The starting design was a 120-residue nanobody set against a DUF2249 domain-containing protein from Actinomycetes, or possibly one domain of that protein. All structures and outcomes here came from computation, and none was measured in an experiment.

Target sequence: MTLYDPHAAADTDEFDVRKIPKSQRHPMIFARFDELAAGESFVLVNSHDPIHLREEFARDRPGTYDWRYLQGSTSDRLWRIRIVRITEP

Starting nanobody: QVQLQESGGGLVQPGGSLRLSCAASGSISSMNVLGWYRQDPGKGRELVALIFSDGTLVYAGSVKGRFTISRDNAKNTVYLEMSSLKPEDTAVYYCNAKRQIAPRVYDDFWGQGTQVTVSS

Backbone model:
Amino acid sequence: MTLYDPHAAADTDEFDVRKIPKSQRHPMIFARFDELAAGESFVLVNSHDPIHLREEFARDRPGTYDWRYLQGSTSDRLWRIRIVRITEP
Amino acid sequence: QVQLQESGGGLVQPGGSLRLSCAASGSISSMNVLGWYRQDPGKGRELVALIFSDGTLVYAGSVKGRFTISRDNAKNTVYLEMSSLKPEDTAVYYCNAKRQIAPRVYDDFWGQGTQVTVSS
Repeated sequence: MTLYDPHAAADTDEFDVRKIPKSQRHPMIFARFDELAAGESFVLVNSHDPIHLREEFARDRPGTYDWRYLQGSTSDRLWRIRIVRITEP
Repeated sequence: QVQLQESGGGLVQPGGSLRLSCAASGSISSMNVLGWYRQDPGKGRELVALIFSDGTLVYAGSVKGRFTISRDNAKNTVYLEMSSLKPEDTAVYYCNAKRQIAPRVYDDFWGQGTQVTVSS
């Protein structure tokens, strides 16, 4: 269990997948997205640029989301992406 | 409790412009996201535009390039600048503010709406 840091999560609803087994990440991310109402979002936190996940969103949920890189550093192994639900589920 | 009041709606011709304002009774600087939604009679409410506390702007595809959302924290006001208006933009426009109070839990504040009608 990771120690909770309220200041690290104070401005965003972060969904950090770095400690989730890789095979479970994409299903859990889509489940989280599918719970959103229009205008709601979360911030995906990952150790690398999630290019394949982005491709899956474009293929499997077209027109429903906005994908916005907030932070991306290969050297720091930190990538933060805001994923916003645009349409009602 | 934050109260939101929209103004600036009206009747305009196609191609015209309007600026909507949303005055808040309290600070909007604590809000995680501010937005505009719209609703046609008999249909569901749809997202128009969002502005997040981190500066991220999001628009519905149908309004991108024509509408601009902005905020003035000193005046506790959210704006929607609308240009190149089309008849399909006719709707009641609602201001919305969300404040996160716990993970995945938000206070959700809505205005009463302002009518925009685009007709020749």

Residues are numbered sequentially along each chain, without an antibody numbering scheme. The nanobody laid its CDR2 across the target's strands. Its L50 rested on target G39, F52 on S41, R82 and V84, T56 on R68, and V58 on D66, V84 and I86. Binder D54 formed a salt bridge with target R82, and the backbone of L57 hydrogen-bonded to R68.

From the framework, Y37 hydrogen-bonded to the backbone of target A38, and L47 leaned on I86. In CDR3, R104 reached a target helix, pairing with E35 while lying against the like-charged R32. This nanobody was the first working design, meaning the best so far, on which each new design was built and against which it was compared.

## Design 1: T56E, Y59W and R104E

With T56E and Y59W in CDR2 and R104E in CDR3, predicted affinity fell sharply. T56 had rested on target R68, Y59 had only grazed I86, and R104 had paired with E35. Glutamate at 104 could repel E35, but the model found no reliable pose, and the three substitutions could not be judged separately.

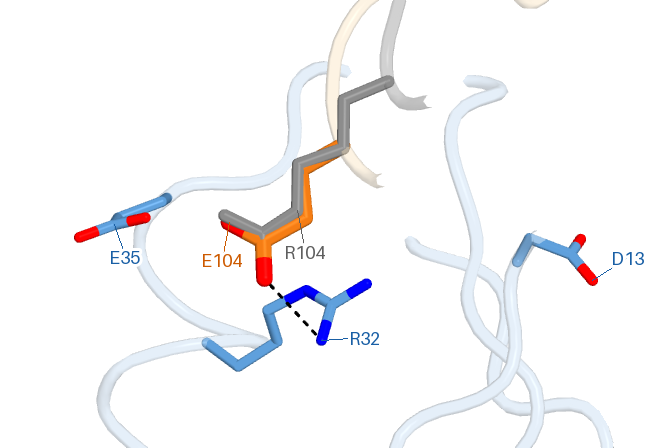
R104E near target D13, R32 and E35, with the old side chain in gray, the new one in orange and target residues in blue. Here and below, any dashes link polar atoms that lie close in one sampled model; a bond that most other predictions lack is treated as absent in the text.

## Design 2: T56E

T56E alone left predicted affinity about the same. The glutamate kept threonine's contact with target R68 and added salt bridges to R68 and R82, but it also came close to the acidic D66, and binder F52 lost touch with S41. These gains and costs may have cancelled, and the substitution was not kept. Evidently T56E was not enough by itself to explain design 1.

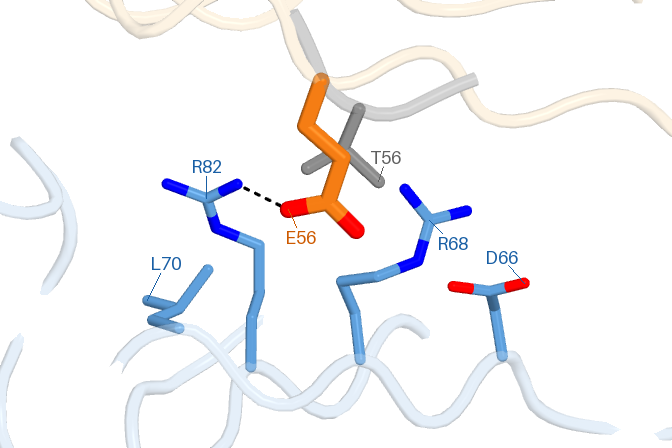
T56E among target D66, R68, L70 and R82.

## Design 3: D54Q

The CDR2 substitution D54Q made the nanobody much less likely to bind, by the model. Aspartate had formed a salt bridge with target R82, which the longer, neutral glutamine cannot do. No dependable pose emerged, suggesting that this charge pair helped anchor the loop.

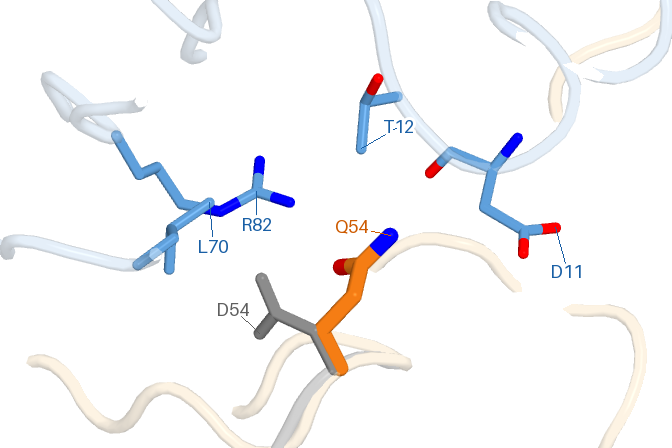
D54Q laid onto the earlier pose, with target D11, T12, L70 and R82.

## Design 4: V58S

Predicted affinity rose with V58S, in CDR2. Valine had lain against target D66, V84 and I86. Serine gave up I86, stayed against D66 and V84, and hydrogen-bonded to D66, while binder T56 moved its contact from R68 to L70. Either the smaller size or the hydroxyl could have suited a spot beside a carboxylate. This became the working design.

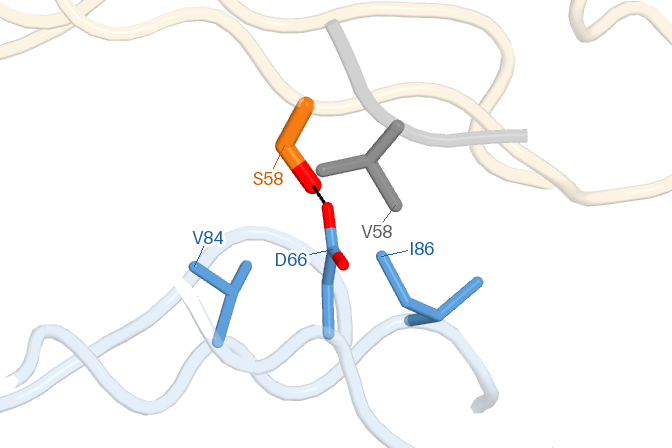
V58S beside target D66, V84 and I86.

## Design 5: D54S

D54S greatly weakened the modelled interaction. The salt bridge to target R82 disappeared, and the nanobody adopted a different pose, in which the backbone of S54 hydrogen-bonded to E88. A short neutral residue had now fared as poorly as a long one, pointing to the negative charge as the useful feature.

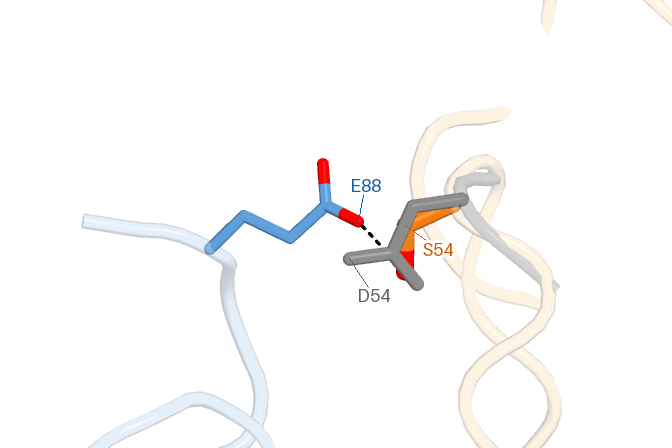
D54S near target E88, with the old binder laid onto the new pose.

## Design 6: S58G

After S58G, predicted affinity dropped steeply. Serine had hydrogen-bonded to target D66 and touched D66 and V84, whereas the glycine variant could not be placed reliably. Removing the side chain probably left a gap, and may also have made the backbone too flexible.

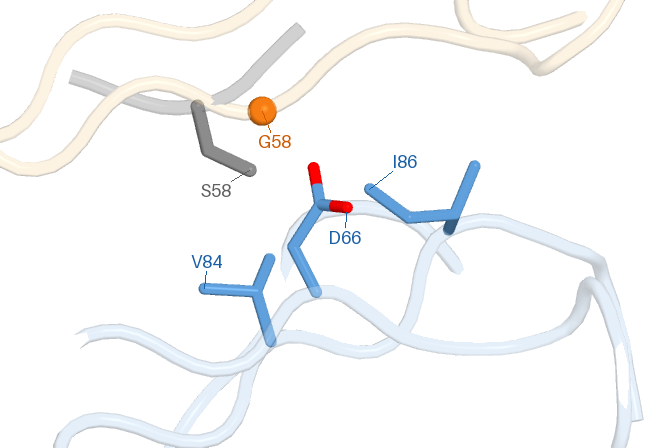
S58G with target D66, V84 and I86.

## Design 7: F52D

The design carrying F52D, in CDR2, underperformed by a wide margin in silico. The phenyl ring had spread over target S41, R82 and V84. Aspartate retained only V84 and formed a salt bridge with R68 as the pose shifted, and binder T56 returned from L70 to R68. A new charge pair apparently could not replace the broad face of a ring.

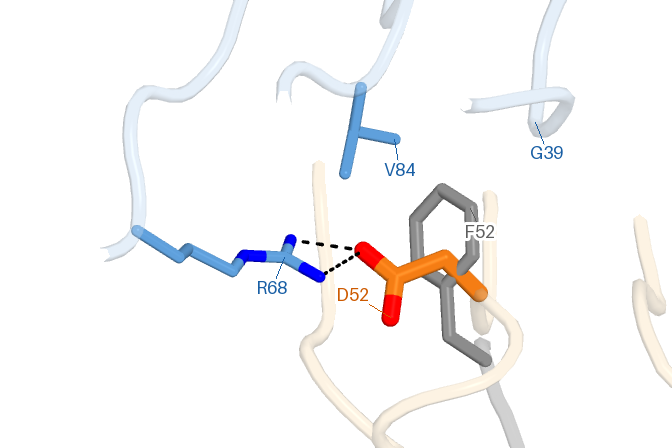
F52D with target G39, R68 and V84, the old binder laid onto the new pose.

## Design 8: S30R, L50G and R104Y

Combining S30R in CDR1, L50G in CDR2 and R104Y in CDR3 decreased predicted affinity greatly. Position 30 had no lasting contact before or after, and G50 lost leucine's contact with target G39. Y104 traded the E35 salt bridge for packing on D13 and a hydrogen bond to the backbone of E14, while still touching R32.

The pose shifted, bringing binder Y37 against target A38 and G39 and giving L47 a backbone hydrogen bond with I86. These additions did not compensate, though no single substitution could be blamed.

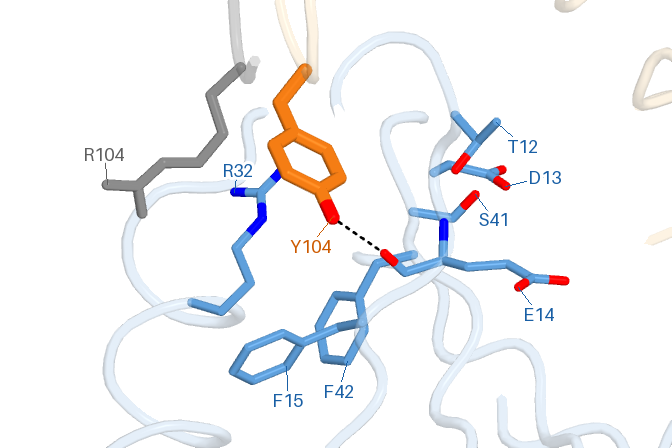
R104Y with target T12, D13, E14, F15, R32, S41 and F42.

## Design 9: F52H, Q100R and D107E

F52H in CDR2, together with Q100R and D107E in CDR3, strengthened the modelled interaction. Histidine kept a ring against target R82 and V84 and added a hydrogen bond to S41. Q100 had hydrogen-bonded to T12 and D13 in an acidic target loop. Arginine lay along both, formed a salt bridge with D13 and hydrogen-bonded to the backbone of D11.

Position 107 stayed out of steady contact, while binder K98 and Y106 newly touched target G39 and E40, respectively. Both the histidine and the arginine were plausible contributors, but their effects were not separated. All three substitutions entered the working design.

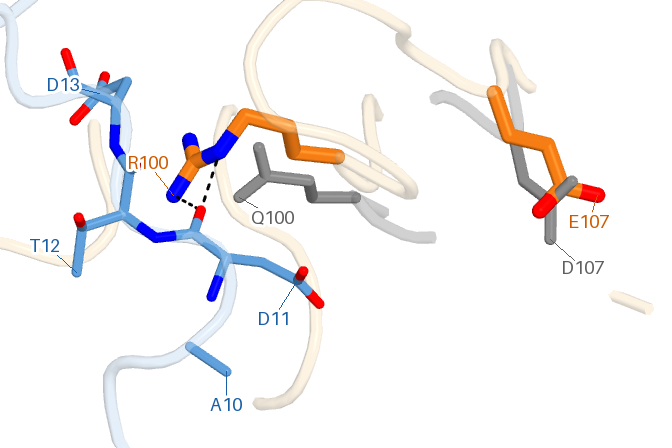
Q100R and D107E, with target A10, D11, T12 and D13.

## Design 10: H52G

By the model, H52G left the nanobody far less likely to bind. Histidine had hydrogen-bonded to target S41 and covered R82 and V84, and without it no convincing pose was found. Together with F52D, this suggested that the position needed a ring to fill the space over the strands.

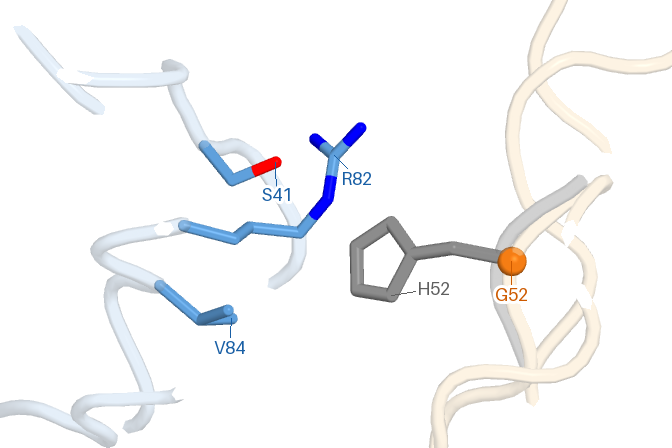
H52G laid onto the earlier pose, with target S41, R82 and V84.

## Design 11: I101F

Predicted affinity hardly moved with I101F, in CDR3. Isoleucine had made no steady contact, and phenylalanine merely brushed target L3. The added hydrophobic bulk seemed to have little to settle against, and I101 was retained.

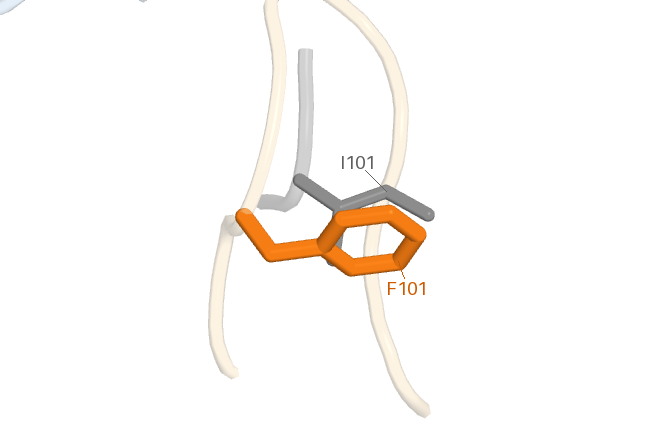
I101F, with no target residue close enough to be drawn.

## Design 12: S58A

S58A increased predicted affinity. In the working design, serine had touched and hydrogen-bonded to target D66. Alanine lost that bond but nestled against both D66 and V84. Nearby, binder H52 let go of V84 and hydrogen-bonded to R82, and D54 and T56 also came to rest on R82.

The hydroxyl was therefore dispensable. Small size was probably what had favored serine over valine, with a methyl group filling space that glycine left empty. A58 was carried forward.

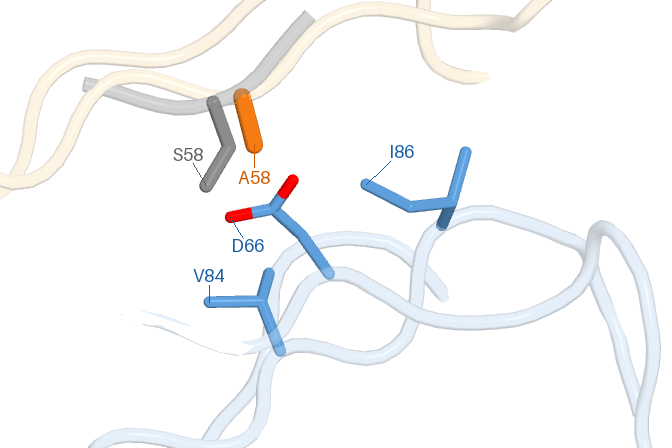
S58A against target D66, V84 and I86.

## Design 13: L57K

L57K, in CDR2, performed about as well in silico as the working design. Leucine had only skimmed target D66 and R68. Lysine hydrogen-bonded to R68 through its backbone, which needs no particular side chain and had also been seen with leucine at the start. The substitution was not adopted.

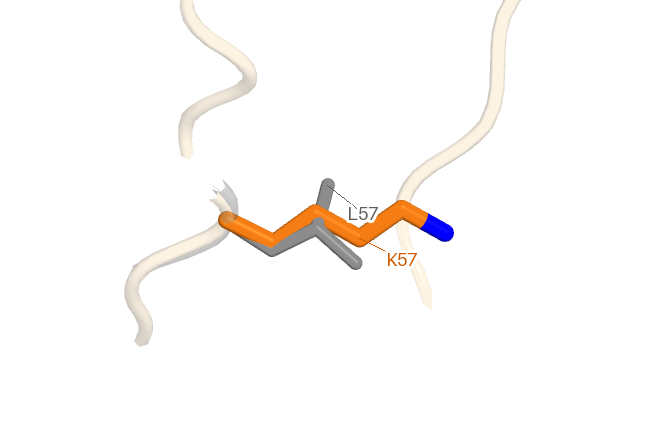
L57K, with no target residue near enough to be shown.

## Design 14: K98H

The modelled interaction became much weaker with K98H, in CDR3. Lysine had lain against target G39, and the histidine variant had no trustworthy pose. A rigid ring may fit poorly where a flexible chain did, but that modest contact did not explain so large a loss.

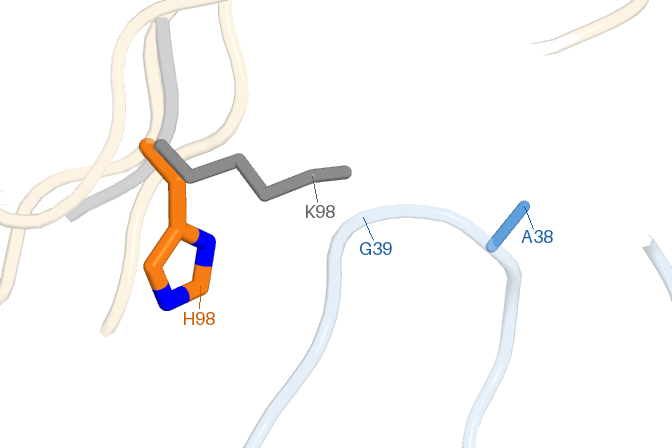
K98H laid onto the earlier pose, with target A38 and G39.

## Design 15: D54G, A58V and R104Q

Predicted affinity fell a long way when D54G, A58V and R104Q were made together. G54 lost all steady contact, including the salt bridge to target R82. V58 touched D66 but not V84, and Q104 stayed on R32 without a salt bridge to E35. Binder H52 regained V84 but lost its hydrogen bond to R82, and T56 left R82 too. The loosened hold on R82 echoed the earlier substitutions at 54, although this design did not isolate it as the cause.

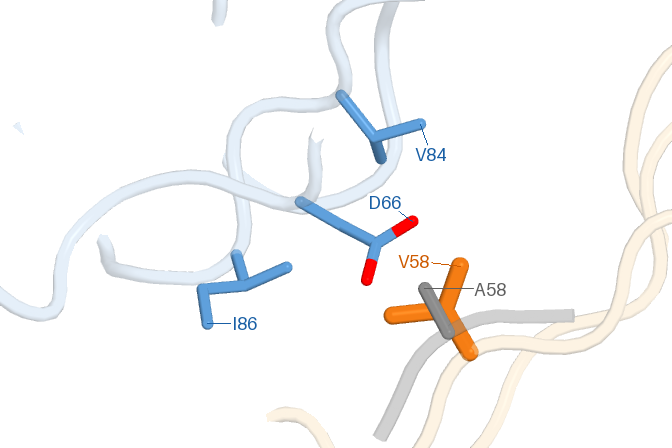
A58V with target D66, V84 and I86.

## Design 16: L50Q, T56W and R104Y

The combination of L50Q, T56W and R104Y heavily underperformed in silico. L50 had rested on target G39, T56 on R68 and R82, and R104 on R32 while pairing with E35. The model could not place the variant with confidence. A polar group at 50, crowding at 56 or the change at 104 could each have contributed.

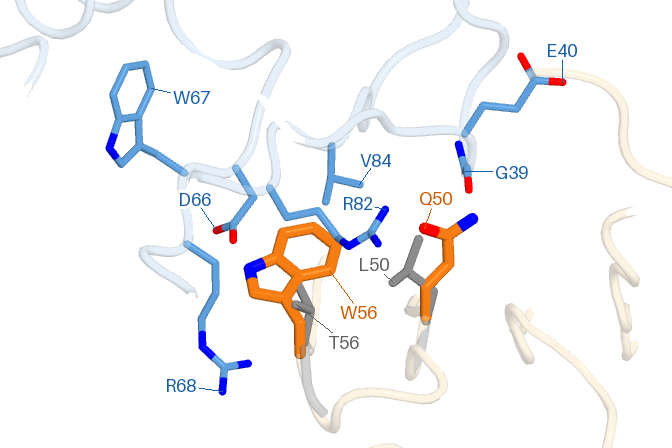
T56W and L50Q laid onto the earlier pose, with target G39, E40, D66, W67, R68, R82 and V84.

## Design 17: R100K

R100K lowered predicted affinity. Arginine had hydrogen-bonded to the backbone of target D11 and lain along T12 and D13, whereas lysine scarcely reached them. Binder Y106 also lost a hydrogen bond to the backbone of S41. Since the charge was unchanged, arginine's reach and flat, hydrogen-bonding guanidinium group were probably what mattered.

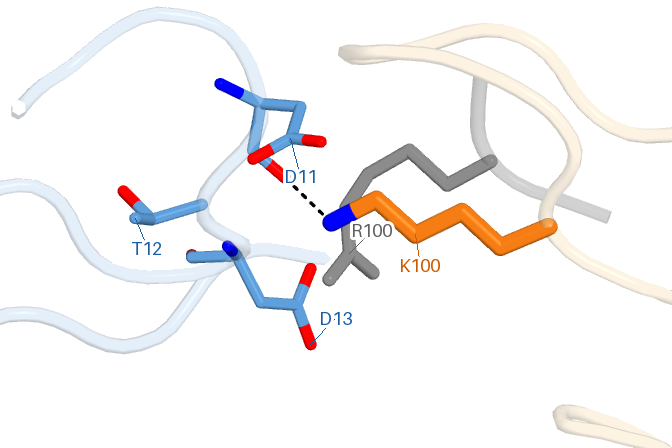
R100K beside target D11, T12 and D13.

## Design 18: L57T, A58Y and A102D

With L57T and A58Y in CDR2 and A102D in CDR3, the nanobody was much less likely to bind, by the model. T57 made a backbone hydrogen bond to target R68, and position 102 remained out of steady contact. Y58 touched D66 and I86 in place of D66 and V84, and the pose shifted. Binder H52 lost its hydrogen bond to R82, D54 its packing on R82, and T56 its contact with R68. Tyrosine's bulk was a likely cause, but it was not tested alone.

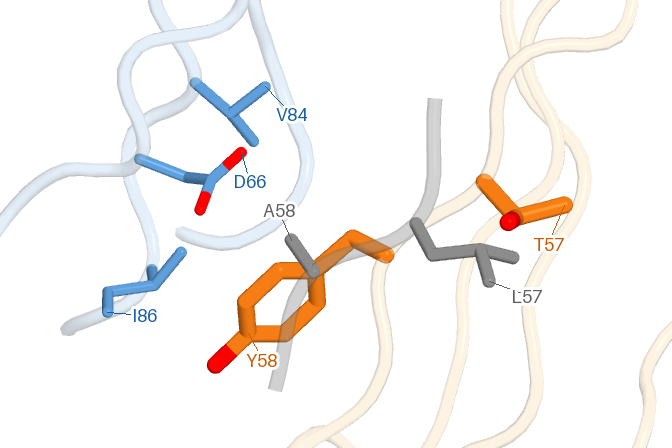
A58Y and L57T, with target D66, V84 and I86.

## Design 19: R104Q

R104Q alone brought no real change in predicted affinity, and R104 was kept. Glutamine stayed against target R32 and replaced the salt bridge to E35 with a hydrogen bond. Relief from repulsion by R32 may have offset the lost charge pair. This also suggested that the loss in design 15 came mainly from its CDR2 substitutions.

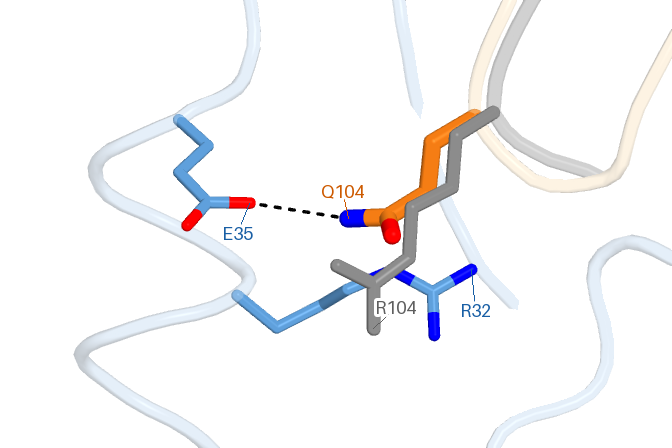
R104Q beside target R32 and E35.

## The final design and what the target favors

The best overall was design 12, which differed from the start by F52H, V58A, Q100R and D107E. It far outperformed the starting nanobody in silico, and its interface was predicted with confidence.

Final nanobody: QVQLQESGGGLVQPGGSLRLSCAASGSISSMNVLGWYRQDPGKGRELVALIHSDGTLAYAGSVKGRFTISRDNAKNTVYLEMSSLKPEDTAVYYCNAKRRIAPRVYEDFWGQGTQVTVSS

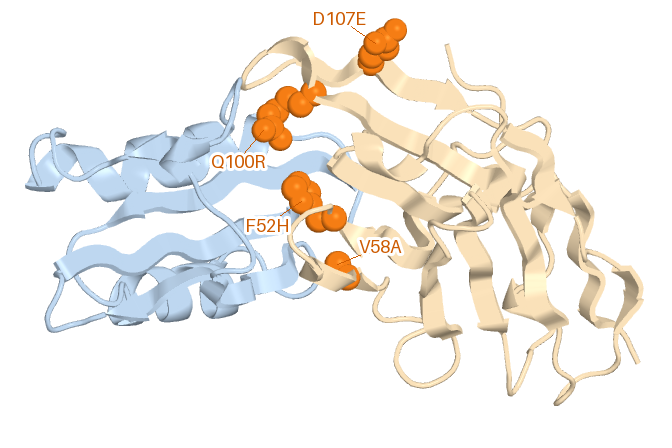
The whole final complex, with the target in pale blue, the binder in pale orange and side chains that differ from the start as orange spheres.

The predictions favored a close fit of CDR2 over the target's strands, centered on R82. That meant aspartate at binder position 54 for the salt bridge, a ring such as histidine or phenylalanine at 52, and a small side chain at 58, preferably alanine, against target D66 and V84. In CDR3, they favored arginine over lysine at 100, facing the D11 to D13 loop, and lysine over histidine at 98, beside G39. Binder Y37, L47 and Y106 completed the interface but were never varied, and L50 was changed only in combination.

There was latitude at 56, 57, 101 and 104, where the single substitutions tried made little difference. The predictions argued against neutralizing 54, removing the ring at 52, and placing glycine or, probably, a bulky residue at 58. Extra salt bridges earned nothing by themselves, and the designs that disturbed the seating of CDR2 around target R82 fared poorly in the model.